The target is a bacterial LuxR family transcriptional regulator, possibly a single domain of it. Its site spans a helix, the loops on either side, and a neighbouring loop and helix from later in the chain.

Target sequence: MNAPRAYKGFTPVMGIYAVRHAPSGRTLLGCSPHVQGMLNRTRFQLQLGAHPNAALQRDWNACADDLQFEVLDELTPDPARPAEYDYTDDLRELLALWHDRLNLAPHQRY

Starting antibody Fv: VH: QVQLVQSGAEVKKPGASVKVSCKAFGYNFTNDLIHWVRQAPGQGLEWVGWIDINDGYTNYAQKFQGRVTMTRDTSISTAYMELSRLRSDDTAVYYCARFDEFYNYLDIWGQGTMVTVSS VL: DIQMTQSPSSVSASVGDRVTIACRASESVDLFLNWYQQRPGKAPQLLIYAASSLHSGVPSRFSGSGSGTDFTLTINSLQPEDFATYYCQQSFSTLLTFGGGTKLEIK

Folding the sequences together gives this model.
Amino acid sequence: MNAPRAYKGFTPVMGIYAVRHAPSGRTLLGCSPHVQGMLNRTRFQLQLGAHPNAALQRDWNACADDLQFEVLDELTPDPARPAEYDYTDDLRELLALWHDRLNLAPHQRY
Amino acid sequence: QVQLVQSGAEVKKPGASVKVSCKAFGYNFTNDLIHWVRQAPGQGLEWVGWIDINDGYTNYAQKFQGRVTMTRDTSISTAYMELSRLRSDDTAVYYCARFDEFYNYLDIWGQGTMVTVSS
Amino acid sequence: DIQMTQSPSSVSASVGDRVTIACRASESVDLFLNWYQQRPGKAPQLLIYAASSLHSGVPSRFSGSGSGTDFTLTINSLQPEDFATYYCQQSFSTLLTFGGGTKLEIK
Repeated sequence: MNAPRAYKGFTPVMGIYAVRHAPSGRTLLGCSPHVQGMLNRTRFQLQLGAHPNAALQRDWNACADDLQFEVLDELTPDPARPAEYDYTDDLRELLALWHDRLNLAPHQRY
Repeated sequence: QVQLVQSGAEVKKPGASVKVSCKAFGYNFTNDLIHWVRQAPGQGLEWVGWIDINDGYTNYAQKFQGRVTMTRDTSISTAYMELSRLRSDDTAVYYCARFDEFYNYLDIWGQGTMVTVSS
Repeated sequence: DIQMTQSPSSVSASVGDRVTIACRASESVDLFLNWYQQRPGKAPQLLIYAASSLHSGVPSRFSGSGSGTDFTLTINSLQPEDFATYYCQQSFSTLLTFGGGTKLEIK
């Protein structure tokens, strides 16, 4: 099942994203109700030199092409729930499952 | 229950420094950024900078670089903003506010601290 | 820095009126645009986030729209408590910027 596209910019896709430093395996995981927007925002902030995660900013400054930006998972809205339903807890639980699945060592976490 | 409570009003002379405190209640202080925003009398909101409470990492507006220092003491859930070499145009209300990194907004604001710089 | 331009700088209106406030970013901020209300002598309060989502407890007469560079706050059927100053603010950058504000005054 394809995730809903942002049709005319009105329906963002919820999900789990990752920013991964390929040489080291260092990974930033996050969740968002607008997952592609968060990846674009993260790239913009790294380009500015002003991302809050200092280690991630350092890796970007050294070689931006070493960082991979990807959507790992999408959370499809439950059609039985109201359109205004807040999926924050669902997204945080999905993020925890991805943390468990990836089982990153402490030195591989941003 | 969730709130930020700031220190009281300050009157300073030009050339002095001021340190404003911002104490957090009712949430886990270490999970978010604290932003500082000021407002001169009758004027709009002006962003000063942020501090990441977890590691103390900071970023300041260019206008304040070299004059502002933001710090925190996690043992008492308190953030600080110190502004040095004060000028009369630093007269403003200074707000601290919590930036929610999931929603990307400033949801909890302190009550503001009036800093008056006059000779 | 991403510059935010608000218009108008002030507006006079009567209770029951519909008011529209515009905000323009100098470059795309996607949906990362928030609206705040500031009553005289008070700290700002969040009204709308992600361009169009109402913050908890905000009345439905407030609505936001837009994406990219052009955004609008609309207040339907003004109430006495709505006479305040309104600010847009982008959070696409970690270097936050606010619009210049729109003061909504009673006619």

All structures and outcomes here are computed predictions, with no experiment behind them. Numbering is sequential along each chain, and binder residues are marked heavy or light. Each step mutates the incumbent, the best design so far.

Step 1 is light Phe92→Arg. This CDR-L3 ring rests on target Asn40, Arg41 and Phe44, and its backbone bonds to Gln45. The variant's predicted engagement with the target fades sharply. No reliable pose emerges, perhaps because a positive charge replaces a nonpolar contact beside target Arg41.

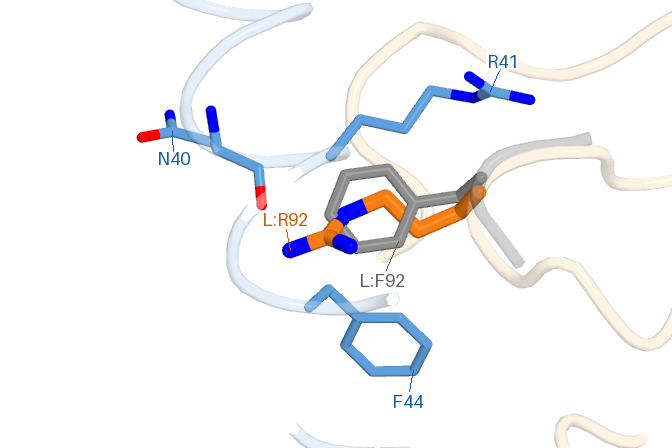
Light Phe92→Arg overlaid on the earlier pose, with the old side chain gray, the new one orange, and target Asn40, Arg41 and Phe44 blue. Here and below, any dashes link polar atoms that lie close in one sampled model; the description keeps to bonds found in a majority of the models.

Step 2 is heavy Phe102→Asn/light Phe32→Asp. The first ring, in CDR-H3, touches target Cys31, Pro33 and Thr88; the second, in CDR-L1, covers target Gly37, Met38 and Arg41. The pair greatly weakens modelled binding. The Fv cannot be placed with confidence, plausibly because two nonpolar patches lose their cover.

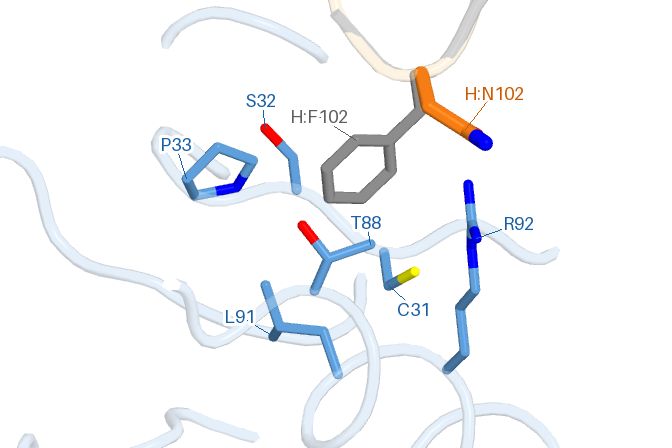
Heavy Phe102→Asn overlaid on the earlier pose, near target Cys31, Pro33 and Thr88.

Step 3 is light Ser53→Arg, at a CDR-L2 position without lasting target contact. The predicted binding outlook is positive, and the variant becomes the incumbent. Arginine hydrogen-bonds to the target Glu84 backbone, while light Phe92 loses its bond to target Gln45. The longer reach may help, though the new bond need not be the cause.

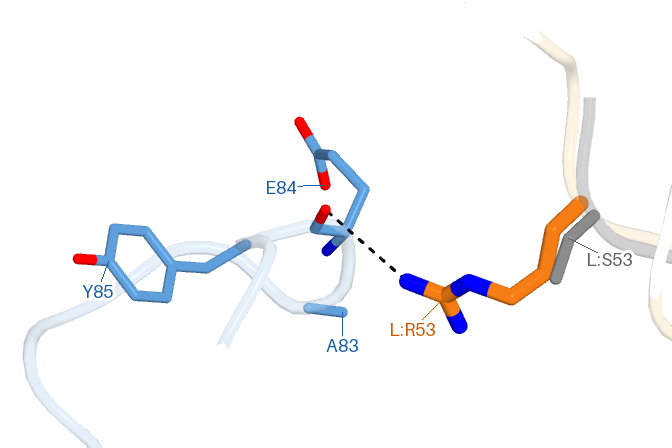
Light Ser53→Arg with target Ala83, Glu84 and Tyr85.

Step 4 is heavy Asp55→Asn/heavy Tyr57→Lys/light Arg53→Ser. In CDR-H2, the aspartate grazes target Ala54 and the tyrosine covers target Pro52, Asn53 and Ala54; the arginine holds target Glu84. Predicted engagement fades. Heavy Asn55 brushes target Pro52, heavy Lys57 touches it and bonds to the target His51 backbone, and the serine disengages. Undoing step 3 probably contributes.

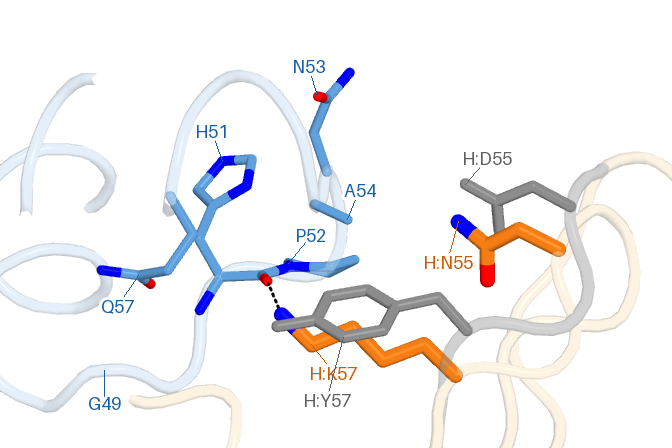
Heavy Tyr57→Lys/Asp55→Asn with target His51, Pro52 and Ala54.

Step 5 is heavy Phe102→Ile, replacing the ring against target Cys31, Pro33, Thr88 and Leu91. This leaves modelled binding about as is, and the incumbent stays. Isoleucine meets target Cys31 and Arg92, while heavy Tyr103 settles against target Pro33 and Thr88. Another hydrophobic side chain seems adequate when a neighbour compensates.

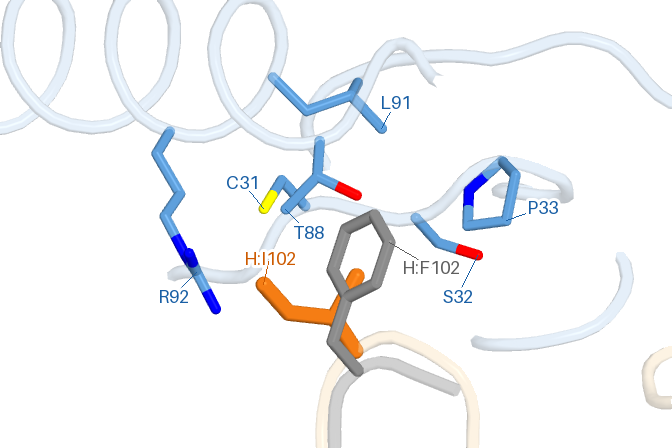
Heavy Phe102→Ile with target Cys31, Pro33 and Arg92.

Step 6 is heavy Asn104→Tyr, where CDR-H3 only skims target Met38 and Arg41. The computed binding outlook is strongly negative. Tyrosine presses against both, but heavy Leu33, heavy Tyr57 and light Phe32 lose target Pro52, Ala54 and His34, respectively. Despite added CDR-L3 contacts, the bulk probably unsettles the surrounding fit.

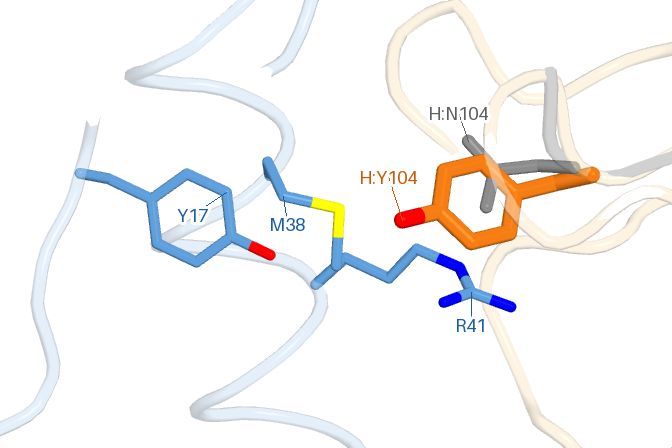
Heavy Asn104→Tyr with target Tyr17, Met38 and Arg41.

Step 7 is heavy Tyr103→Pro/light Arg53→Val. The tyrosine hydrogen-bonds to target Asp86 and Thr88, the arginine to the target Glu84 backbone. Predicted engagement falls steeply. Neither replacement keeps a stable contact. Losing both polar links to this region may be responsible, and proline could also distort CDR-H3.

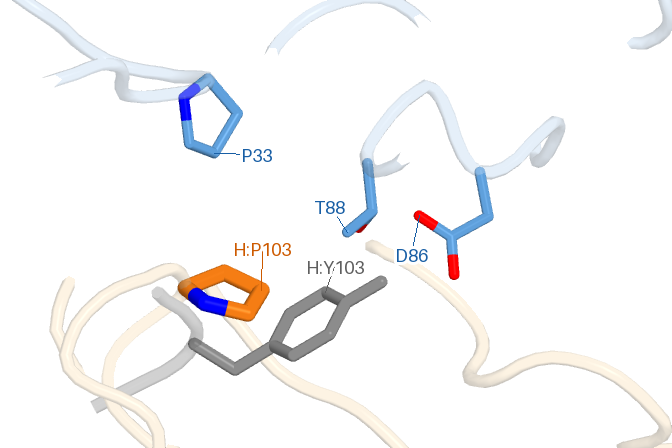
Heavy Tyr103→Pro with target Pro33, Asp86 and Thr88.

Step 8 is light Phe92→Leu, at the ring lying on target Asn40, Arg41 and Phe44. Modelled binding hardly changes, so phenylalanine stays. Leucine keeps target Arg41 and Phe44 and restores the backbone bond to Gln45. Beside step 1, this suggests that nonpolar character matters more than aromaticity.

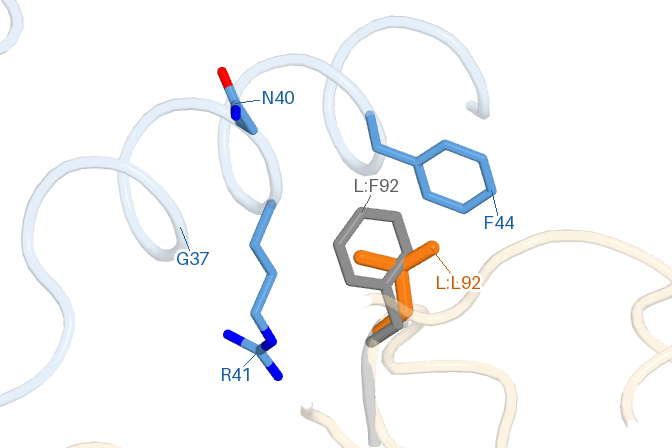
Light Phe92→Leu with target Asn40, Arg41 and Phe44.

Step 9 is heavy Tyr103→His/light His55→Arg/light Thr94→Asn. The tyrosine bonds to target Asp86 and Thr88, and light His55 has no regular partner. The CDR-L3 threonine bonds to the target Ala50 backbone and touches Pro52. The predicted outlook is positive, and all three mutations enter the incumbent. Heavy His103 keeps the bond to target Thr88, light Arg55 stays clear, and light Asn94 adds target Gln45 to threonine's contacts. Light Phe92 also regains its backbone bond. The fit around target Gln45 may improve, but no single mutation can be credited.

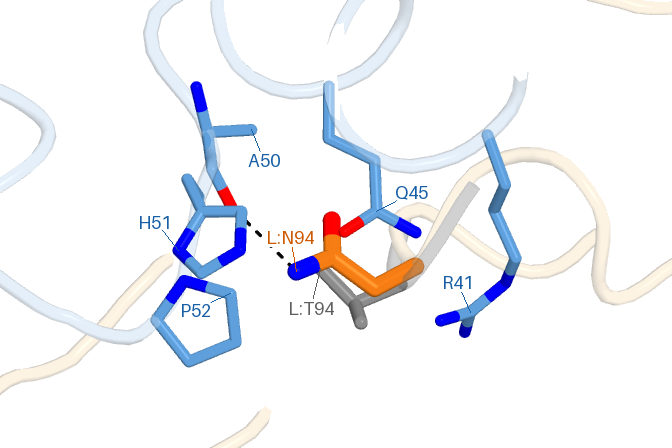
Light Thr94→Asn with target Gln45, Ala50 and Pro52.

Step 10 is heavy Tyr57→Ser/light Phe32→Trp/light Asn94→Leu. On the target, the tyrosine covers Pro52 and Ala54; the phenylalanine His34, Gly37, Met38 and Arg41; and the asparagine Gln45, Ala50 and Pro52. Computed engagement fades markedly. Tryptophan keeps the same partners, but serine scarcely reaches target Pro52 and leucine lacks the bond to target Ala50. Either loss could matter, as could the larger ring.

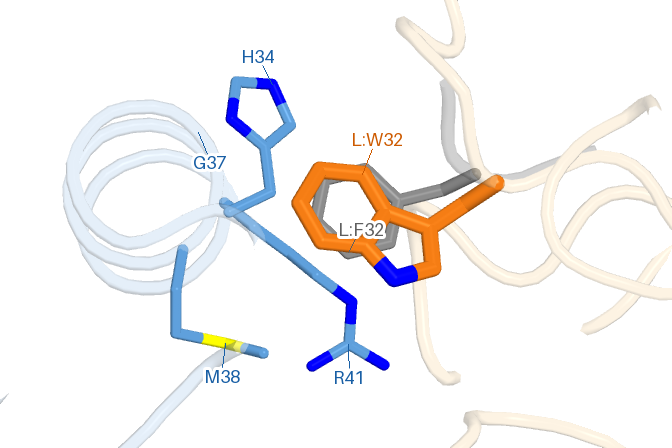
Light Phe32→Trp with target His34, Gly37, Met38 and Arg41.

Step 11 is heavy Glu101→Asp, at a CDR-H3 position with no persistent contact. This leaves predicted binding roughly unchanged and is not kept. Aspartate just brushes target Met38, so the position seems peripheral.

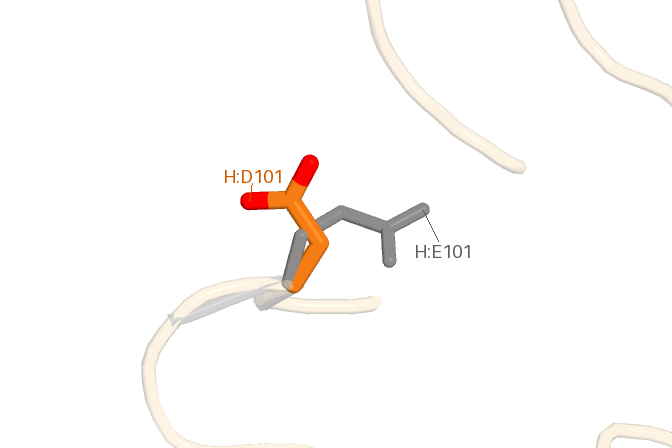
Heavy Glu101→Asp, with no target residue near enough to draw.

Step 12 is heavy Phe102→Gln, at the patch formed by target Cys31, Pro33, Thr88 and Leu91. The modelled binding outlook is negative. Glutamine retains only target Thr88, and light Phe32 loses target His34. A polar amide probably suits this largely nonpolar patch less than phenylalanine or isoleucine does.

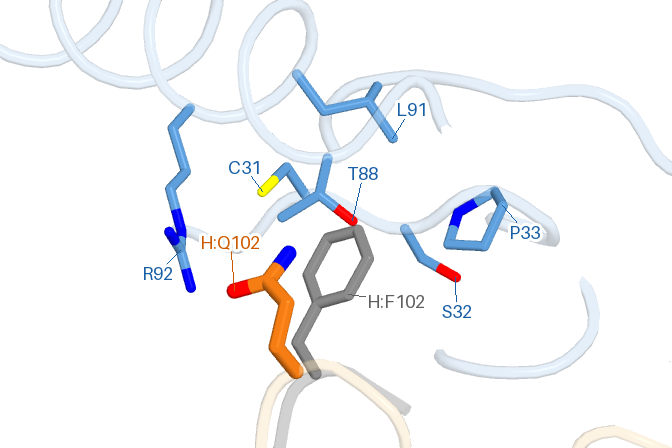
Heavy Phe102→Gln with target Cys31, Pro33, Thr88 and Leu91.

Step 13 is heavy Trp50→Leu, replacing a CDR-H2 ring that leans on target Pro52. Predicted engagement remains about steady, and the incumbent stands. Leucine makes no sustained contact and some neighbouring contacts lapse, but heavy Tyr57 gains a bond to the target Ala50 backbone, which may compensate.

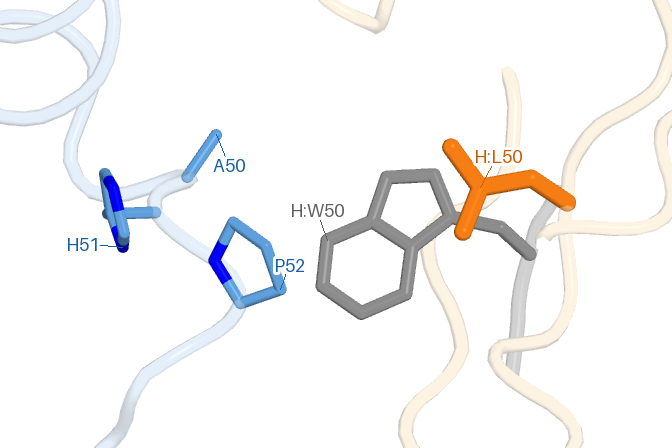
Heavy Trp50→Leu with target Ala50, His51 and Pro52.

Step 14 is heavy Asp52→Asn/light Asn94→Ser. The CDR-H2 aspartate grazes target Pro52; the asparagine touches target Gln45 and Pro52 and bonds to Ala50. The pair strengthens modelled binding and joins the incumbent. Heavy Asn52 bonds to the target Pro52 backbone, while serine keeps target Ala50 and Pro52. Unlike aspartate, asparagine can donate a hydrogen bond to a carbonyl, a plausible explanation although neither mutation is tested alone.

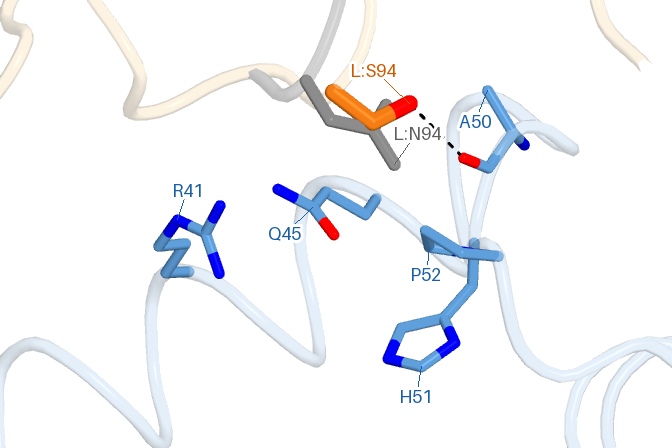
Light Asn94→Ser with target Gln45, Ala50 and Pro52.

Step 15 is light Phe32→His/Phe92→Arg/Ser94→Lys. The rings flank target Arg41, reaching His34 and Phe44, and the serine bonds to target Ala50. The predicted outlook is strongly negative. No dependable pose forms. Light Arg92 is already damaging alone in step 1, so the other mutations cannot be judged.

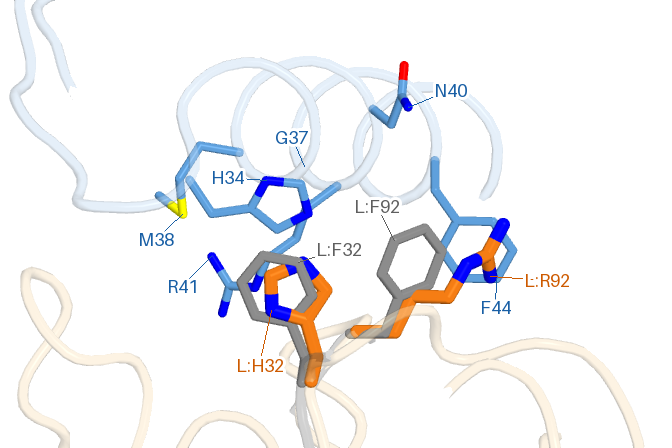
Light Phe92→Arg/Phe32→His overlaid on the earlier pose, near target His34, Arg41 and Phe44.

Step 16 is heavy Phe102→Trp/light Asp30→Glu/light Phe32→Leu. The heavy ring occupies the target Cys31 patch, the aspartate bonds to target His34, and the light ring covers target His34, Gly37, Met38 and Arg41. Expected engagement drops sharply. Tryptophan meets target Cys31, Arg92 and Leu95, glutamate switches to target Asn40, and leucine keeps only target Arg41. CDR-L1 lets go of target His34, a likely cost, though tryptophan's bulk may also count.

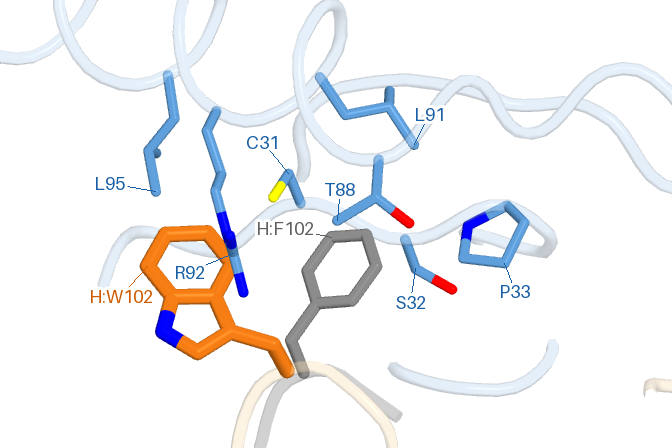
Heavy Phe102→Trp with target Cys31, Arg92 and Leu95.

Step 17 is heavy Tyr57→Pro/Phe99→Ser. The tyrosine lies along target Pro52, Asn53 and Ala54, while the CDR-H3 phenylalanine skims target Arg41. The pair greatly weakens predicted binding. Proline keeps only target Ala54, serine makes no lasting contact, and the pose moves. Heavy Asp100 gains a salt bridge to target Arg92, but heavy Phe102 and His103 lose their hold on target Pro33 and Thr88, respectively. One or both replaced rings may help orient the Fv.

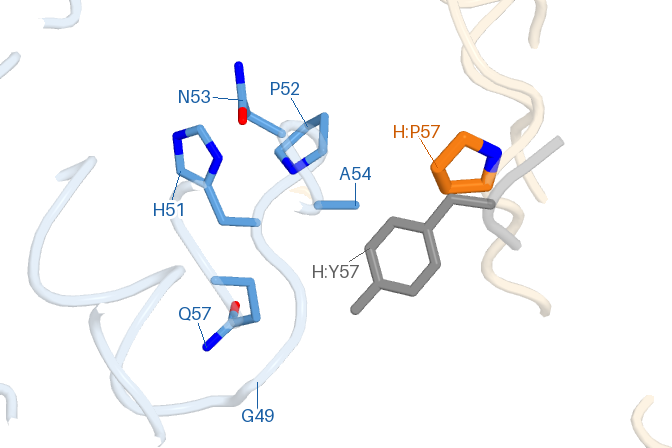
Heavy Tyr57→Pro with target Pro52, Asn53 and Ala54.

Step 18 is light Arg53→Asn, where arginine now bonds to the backbone of target Glu84 and Tyr85. The computed outlook is about neutral, so arginine stays. Asparagine has no consistent contact. Those bonds therefore appear dispensable, and contacts do not explain why serine fares worse earlier.

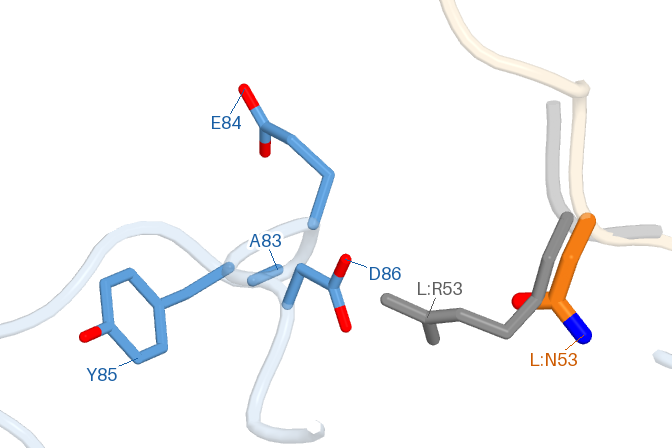
Light Arg53→Asn with target Glu84 and Tyr85.

The best design overall is the step 14 incumbent, with a confidently modelled interface and far better predicted binding than the start. It carries heavy Asp52→Asn/Tyr103→His and light Ser53→Arg/His55→Arg/Thr94→Ser.

Final sequence: VH: QVQLVQSGAEVKKPGASVKVSCKAFGYNFTNDLIHWVRQAPGQGLEWVGWININDGYTNYAQKFQGRVTMTRDTSISTAYMELSRLRSDDTAVYYCARFDEFHNYLDIWGQGTMVTVSS VL: DIQMTQSPSSVSASVGDRVTIACRASESVDLFLNWYQQRPGKAPQLLIYAASRLRSGVPSRFSGSGSGTDFTLTINSLQPEDFATYYCQQSFSSLLTFGGGTKLEIK

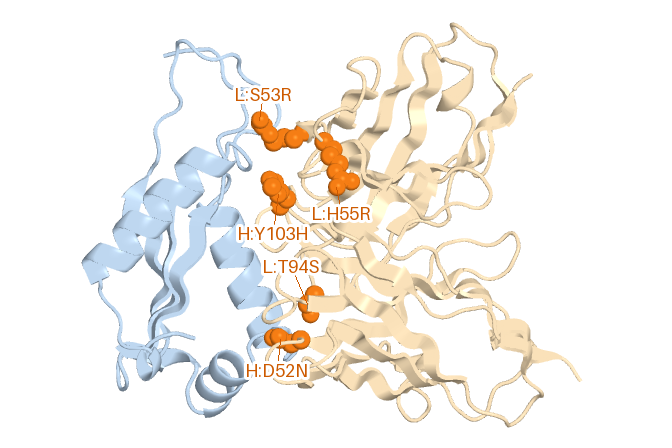
The final complex, with the target pale blue, the binder pale orange and side chains that differ from the start as orange spheres.

The predictions favor a nonpolar core with polar contacts around it. Light Phe32 and Phe92 cover the target helix around Arg41, and heavy Phe102 covers the patch at target Cys31 and Pro33. Leucine is tolerated at light 92 and isoleucine at heavy 102. Every replacement of light Phe32 or heavy Tyr57 fares worse, though always alongside other mutations, so keeping both rings is the cautious choice.

Around this core, the favored design donates hydrogen bonds to the target backbone, from heavy Asn52 to target Pro52 and from light Ser94 to target Ala50. It also pairs heavy His103 with target Thr88 and light Asp30 with target His34. Arginine and asparagine serve similarly at light 53. The predictions argue against arginine at light 92, a polar amide at heavy 102 and a bulky ring at heavy 104, and, less certainly, against proline at heavy 57 or 103.